# Mutating a minibinder against an exo-alpha-sialidase

The target was an exo-alpha-sialidase from Methylophilaceae.

Target sequence: MLLAAIPAHAQDCPAALRAEARDASGVVYQFWPVRLANEVQDLVMASPAAPDQIRRVTYGGSREAGCHFQALAMAHGGDWGWHLAWSSARGVFYARMDGAAWVSSPPKRFSRNSAKQIEFSLDGPLQLRWQEEGAAETRSVSSEDEGRNWSEPLALPGN

Starting binder: SSRREEILKKASPEDREIALALFKVLDELIAESDIPEPVQEKGEKVIDKWLDEGVDLEDIDEIADMYKELILDMVEAQ

Co-folded model of the target and the binder:
Amino acid sequence: MLLAAIPAHAQDCPAALRAEARDASGVVYQFWPVRLANEVQDLVMASPAAPDQIRRVTYGGSREAGCHFQALAMAHGGDWGWHLAWSSARGVFYARMDGAAWVSSPPKRFSRNSAKQIEFSLDGPLQLRWQEEGAAETRSVSSEDEGRNWSEPLALPGN
Amino acid sequence: SSRREEILKKASPEDREIALALFKVLDELIAESDIPEPVQEKGEKVIDKWLDEGVDLEDIDEIADMYKELILDMVEAQ
């Protein structure tokens, strides 16, 4: 019998640096940083209910010490898969995870500045909102086609 | 393969250059490693998908590196 284990959370990242969302059946999926066998720190997603179905999201992380990610967000995209977003020192990024093929899209960059908060909203058109380091304002982009195309970023009054 | 032909037929000039670069990565991996035929097929589907999602040619070196790692992950999952 082959047992798969979910990769351990990267030890040099805060344990709270983790996003989760539920699929249509209520199954929980999580999105978090790991150190891979070649010591690269990258993001993965999986469900605790199916630990043998781990999917790598990013493919270009660094071997340097420390946590390379500041914020993560995740949302279910319906039958096609998942919306994923993250912040690193290189900026704010978004990718789609295809739920059938379990392959992430190339990331789209929405900012070259890191963000301390990122979240999705599905309460209308899909929105990604984030607050950049040192900024008072929240920025937002929206998509009417499930994350394939996005509006220009808008500054929202955060307070 | 017929998928490569379909990809190239519909590609813009920029997408054609991106596709050829990624096909080269896949072919180099096939030459260096025993890439199972199902992984080769999935690798071509990933190229088709990524062109549909959009790739800038100026990012090709980073995208090619990402593609290589993705294929190797698929091999390990076999």

Every structure and outcome described here was predicted by a model, and none was measured.

## Trial 1: Valine in place of Leu70

With valine in place of Leu70, the binder's predicted engagement with the target faded relative to the starting design, which served as the reference. Leu70, on the binder's fourth helix, had rested against the target's Tyr59. The variant could not be docked reliably, but valine is a carbon shorter and may have reached that ring less well.

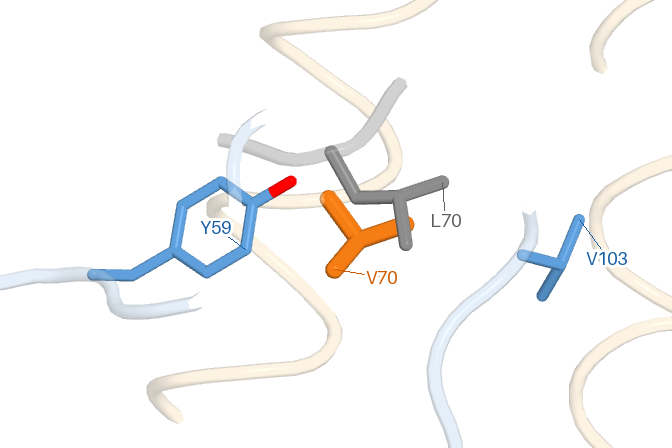
Valine in place of Leu70 near the target's Tyr59 and Val103, with the old side chain gray, the new one orange and target residues blue. Only one of the repeated predictions is pictured each time, with dashes for its possible hydrogen bonds; the discussion ignores those that don't recur across predictions.

## Trial 2: Glutamine in place of Ile63

Glutamine in place of Ile63 yielded a looser binder in the prediction. Both side chains reached from the fourth helix to the target's Pro106, so the contacts alone did not explain the decline. A polar amide was presumably a poorer partner for the nonpolar proline ring.

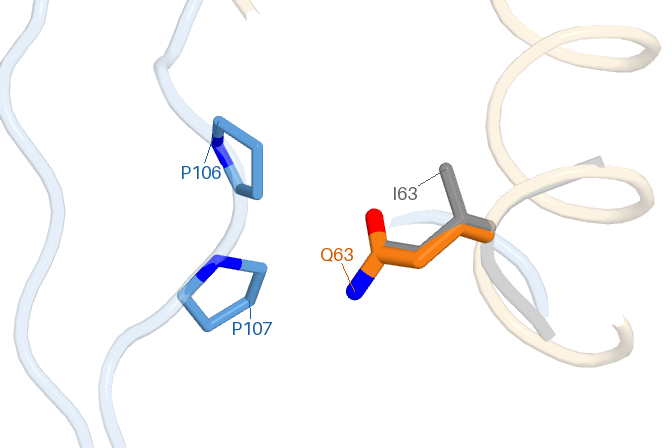
Glutamine in place of Ile63 beside the target's Pro106 and Pro107.

## Trial 3: Leucine, glutamate and glutamate in place of Pro38, Lys49 and Ile63

When the binder carried leucine in place of Pro38 and glutamates in place of Lys49 and Ile63, its predicted affinity fell sharply. On the third helix, Pro38 had made no lasting target contact, while Lys49 had formed a salt bridge with the target's Asp98. The mutations plausibly set like charges together there and put a charge beside the target's Pro106. With no dependable placement of the variant, their effects could not be separated.

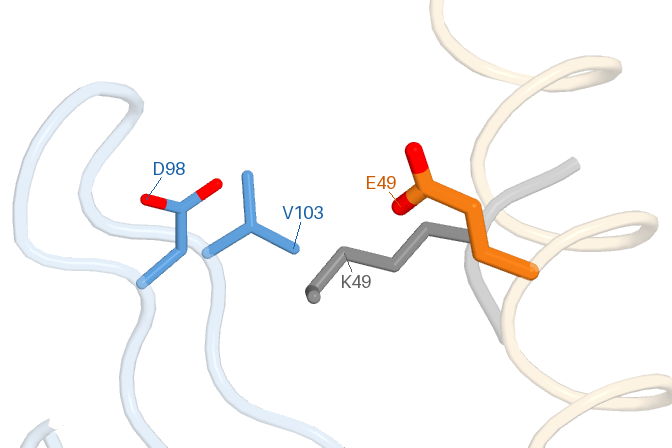
Glutamate in place of Lys49 near the target's Asp98 and Val103.

## Trial 4: Lysine in place of Glu53

The short version for lysine in place of Glu53 was much worse predicted binding. Glu53, on the third helix, had lain against the target's Arg96 and Ser105 and formed a salt bridge with the arginine. The variant's position was uncertain, but reversing the charge probably turned that attraction into repulsion.

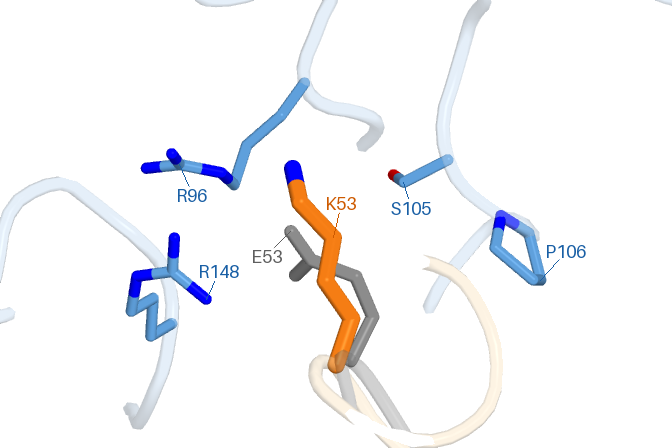
Lysine in place of Glu53, laid onto the earlier design's pose, with the target's Arg96, Ser105, Pro106 and Arg148.

## Trial 5: Threonine in place of Trp50

With threonine in place of Trp50, modelled engagement dropped steeply. From the third helix, the tryptophan had covered the target's Pro106 and hydrogen-bonded to the backbone of its Ser104. No trustworthy complex emerged, though threonine seemed too small to supply either the indole's broad face or its far-reaching hydrogen bond.

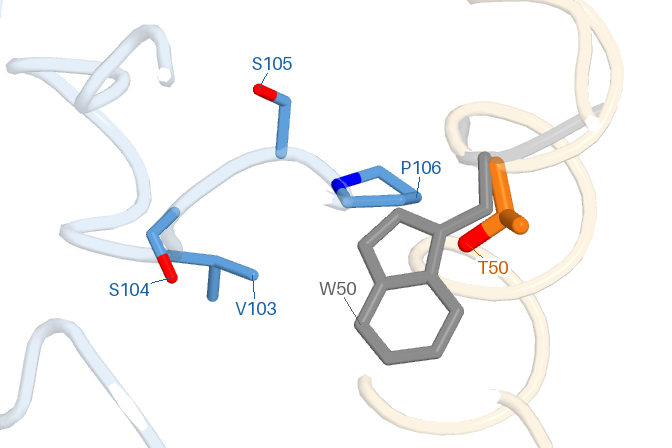
Threonine in place of Trp50, laid onto the earlier design's pose, along the target's Val103 to Pro106.

## Trial 6: Glutamate, glutamine and lysine in place of Lys49, Glu69 and Leu72

Glutamate in place of Lys49, glutamine in place of Glu69 and lysine in place of Leu72 together gave a far looser predicted binder. On the fourth helix, Glu69 had paired with the target's Arg56 and touched its Tyr59, whereas Leu72 had no consistent partner on the target. The variant did not dock convincingly. Removing the charges that complemented the target's Asp98 and Arg56 was a plausible cause, but no mutation was isolated.

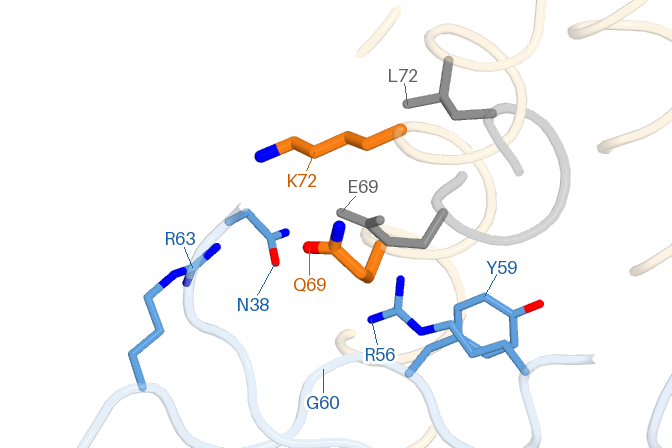
Glutamine in place of Glu69 and lysine in place of Leu72, with target residues including Arg56, Tyr59 and Arg63.

## Trial 7: Tyrosine, tyrosine and serine in place of Val55, Ile63 and Asp73

Once the binder carried tyrosines in place of Val55 and Ile63 and serine in place of Asp73, its computed affinity fell a long way. Val55, in the loop after the third helix, had joined Ile63 against the target's Pro106, and Asp73, on the fourth helix, had formed a salt bridge with the target's Arg56. Crowding at the proline or loss of the charge pair could have contributed, but the variant's placement was too uncertain to tell.

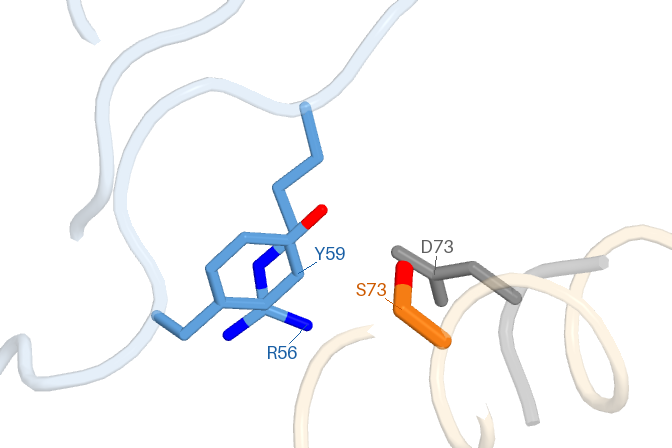
Serine in place of Asp73 near the target's Arg56 and Tyr59.

## Trial 8: Phenylalanine in place of Glu53

For phenylalanine in place of Glu53, the verdict was much better predicted binding. The ring gave up the salt bridge but stayed against the target's Arg96 and Ser105, and also reached its Tyr94, Lys108, Gly147 and Arg148. The backbone of the binder's Gly54 gained a hydrogen bond to the target's Lys108. Elsewhere, the binder's Met66 left the target's Pro107, and its Glu69 lost the salt bridge to Arg56.

An aromatic face can lie against arginine and lysine side chains, burying surface and making cation–π interactions, which probably outweighed those losses. This variant became the reference.

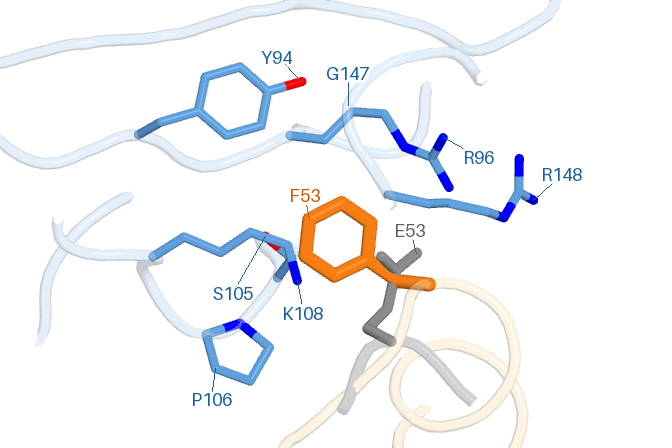
Phenylalanine in place of Glu53 among the target's Tyr94, Arg96, Ser105, Lys108 and Arg148.

## Trial 9: Isoleucine in place of Leu70

With isoleucine in place of Leu70, predicted engagement intensified. The side chain still met the target's Tyr59. Around it, the binder's Trp50 picked up the target's Ser105 and Glu69 recovered its salt bridge to Arg56, although Phe53 drew away from the target's Gly147 and Arg148. Isoleucine branches like valine but keeps leucine's size, so bulk and shape may both have mattered. The mutation joined Phe53 in the reference.

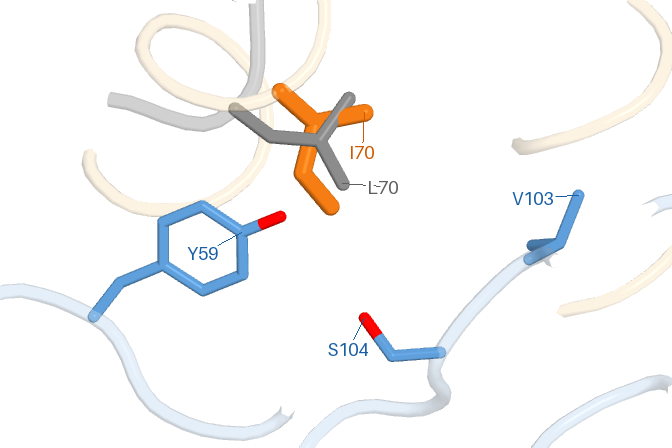
Isoleucine in place of Leu70 with the target's Tyr59, Val103 and Ser104.

## Trial 10: Methionine, aspartate and tryptophan in place of Trp50, Glu69 and Asp73

Methionine in place of Trp50, aspartate in place of Glu69 and tryptophan in place of Asp73 made for a much looser binder in the model. Met50 only grazed the target's Pro106 and lacked the hydrogen bond to Ser104. Asp69 kept the target's Tyr59 and Trp73 leaned on its Leu36 and Arg56, but the salt bridges to that arginine were gone. The binder's Phe53 also traded the target's Tyr94 and Lys108 for Ser104. Any of these changes could have contributed.

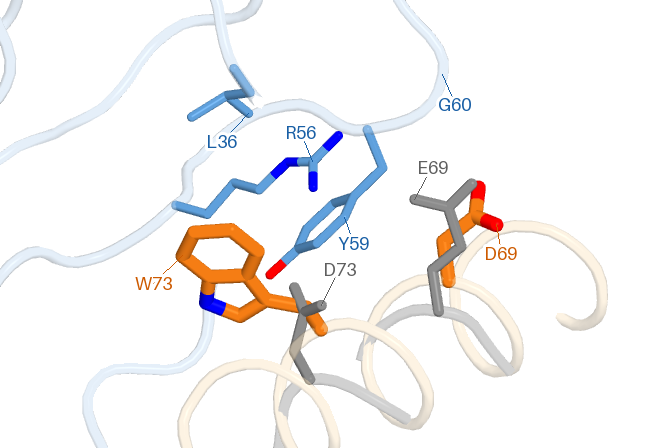
Tryptophan in place of Asp73 and aspartate in place of Glu69, with the target's Leu36, Arg56, Tyr59 and Gly60.

## Trial 11: Glutamine in place of Asp52

When the binder carried glutamine in place of Asp52, its expected affinity fell markedly. Asp52, on the third helix, had held the target's Arg148 through a salt bridge and a backbone hydrogen bond, and glutamine kept only the latter. The binder's Phe53 slipped from the target's Tyr94 and Lys108, and Glu69 parted from Arg56, while new contacts formed with the target's Tyr59, Asp98 and Val103. The negative charge was apparently worth keeping despite the target's nearby Asp79.

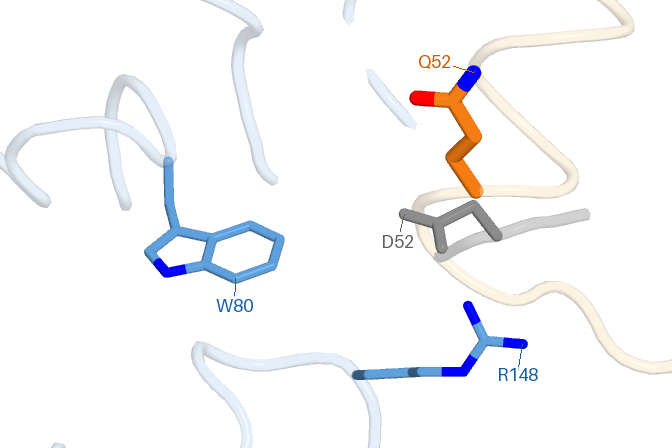
Glutamine in place of Asp52 near the target's Trp80 and Arg148.

## Trial 12: Phenylalanine, leucine and isoleucine in place of Val46, Lys49 and Phe53

Phenylalanine in place of Val46, leucine in place of Lys49 and isoleucine in place of Phe53 came down to much worse predicted binding. Val46, on the third helix, had touched the target's Val103, and Lys49 had met its Trp80 and Asp98. The mutations added bulk at the first site, removed the charge at the second and took away the ring beside the target's Arg96. Without a credible complex, none could be singled out.

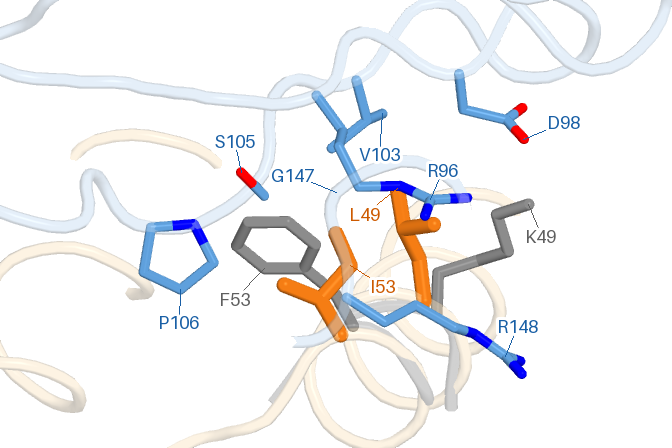
Isoleucine in place of Phe53 and leucine in place of Lys49, with target residues including Arg96, Asp98, Val103 and Arg148.

## Trial 13: Leucine in place of Trp50

With leucine in place of Trp50, computed engagement weakened greatly. Leucine still reached the target's Pro106 but lost the contact with Ser105 and the hydrogen bond to Ser104. The binder shifted, and its Phe53 left the target's Tyr94 and Lys108. Taken with the threonine and methionine variants, this suggested that the indole helped set the binder's position in a way hydrophobicity alone could not.

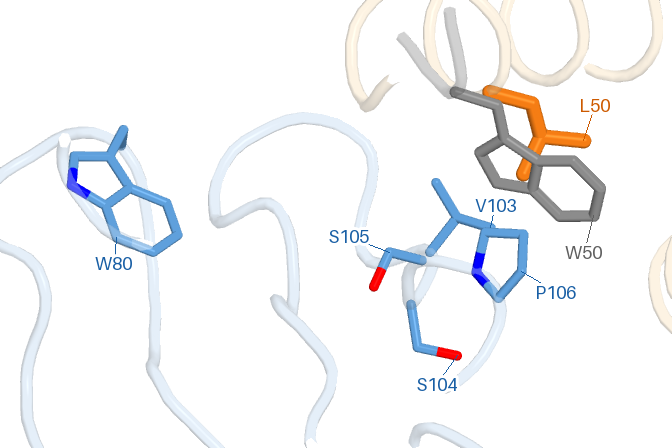
Leucine in place of Trp50 with the target's Trp80 and Val103 to Pro106.

## Trial 14: Phenylalanine, arginine and tyrosine in place of Lys49, Glu62 and Met74

Phenylalanine in place of Lys49, arginine in place of Glu62 and tyrosine in place of Met74 yielded a tighter predicted binder. Phe49 gave up the salt bridge and the target's Trp80, spreading instead over Asp98, Val103 and Ser105. On the fourth helix, Arg62 brushed the target's Pro107, where Glu62 had brushed Arg90, and Tyr74 skimmed its Ala101 and Val103, where Met74 had made no stable contact. The binder's Phe53 regained the target's Gly147 and Arg148, while Trp50 lost Ser105.

The new ring at position 49 offered a plausible explanation, but it was never tested alone. All three mutations entered the reference.

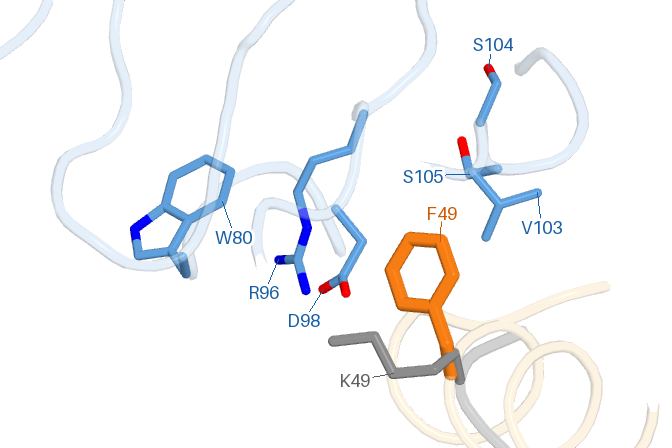
Phenylalanine in place of Lys49 with target residues including Trp80, Asp98, Val103 and Ser105.

## Trial 15: Methionine, aspartate and alanine in place of Phe49, Phe53 and Glu76

With the binder carrying methionine in place of Phe49, aspartate in place of Phe53 and alanine in place of Glu76, predicted affinity fell steeply. Met49 kept the target's Asp98 and Val103 and exchanged Ser105 for Ala101. Asp53 offered only a salt bridge to the target's Arg96, and position 76, on the fourth helix, had no regular target contact either way. The binder's Asp52 lost its backbone hydrogen bond to Arg148, and its Met66 lost Ser104. Removing Phe53 probably mattered, given trial 8, though the effects were mixed together here.

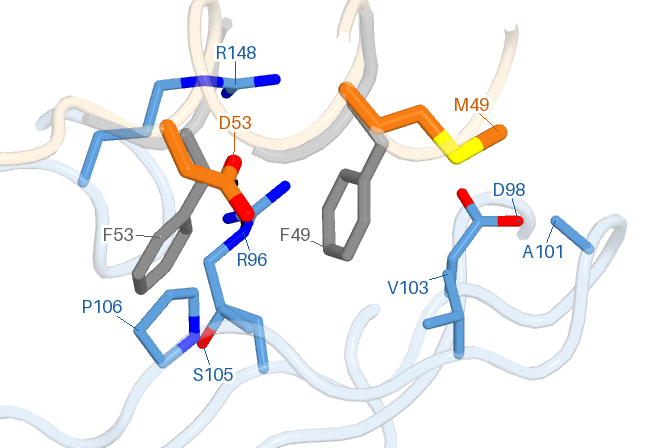
Aspartate in place of Phe53 and methionine in place of Phe49, with target residues including Arg96, Asp98, Val103 and Arg148.

## Trial 16: Alanine in place of Met66

The short version for alanine in place of Met66 was far worse predicted binding. From the fourth helix, methionine had spanned the target's Tyr59, Ser104 and Pro106. Alanine reached only Tyr59, probably leaving a gap between the two target loops that the longer chain had bridged.

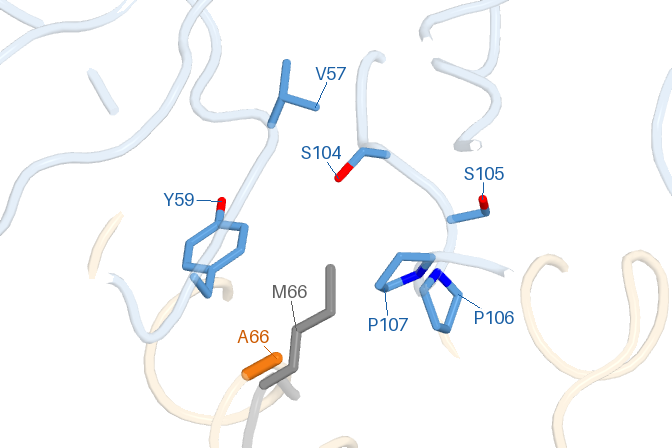
Alanine in place of Met66 with target residues including Tyr59, Ser104 and Pro106.

## The final design

The best design came from trial 14, carrying Phe49, Phe53, Arg62, Ile70 and Tyr74. It was predicted to bind far better than the start, and its interface was modelled with confidence.

Final binder: SSRREEILKKASPEDREIALALFKVLDELIAESDIPEPVQEKGEKVIDFWLDFGVDLEDIDRIADMYKEIILDYVEAQ

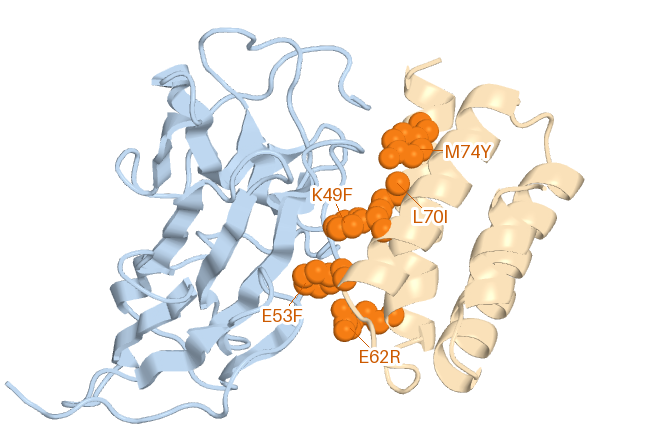
The whole final complex, with the target pale blue, the binder pale orange and side chains that differ from the start as orange spheres.

## What this target wants from a binder

The predictions favored aromatic side chains on the binder's third helix. Phe53, lying among the target's Tyr94, Arg96, Lys108 and Arg148, brought the largest gain, and Trp50 supplied both cover for the target's Pro106 and a hydrogen bond to its Ser104 backbone. Phe49 appeared to suit the surface around the target's Val103, though its evidence was shared with Arg62 and Tyr74.

They also favored nonpolar side chains of sufficient reach on the fourth helix: Ile63 at the target's Pro106, Met66 between Pro106 and Tyr59, and Ile70 at Tyr59. The binder's Val46 and Val55 completed that surface. Among the binder's acids, Asp52 facing the target's Arg148 had direct support, while Glu69 and Asp73 facing Arg56 were changed only in combinations.

The predictions argued against shrinking binder positions 50, 66 or 70, making 63 polar, neutralizing 52 or putting a positive charge at 53. Glutamate at 49, opposite the target's Asp98, also looked unpromising, although it was tried only alongside other mutations.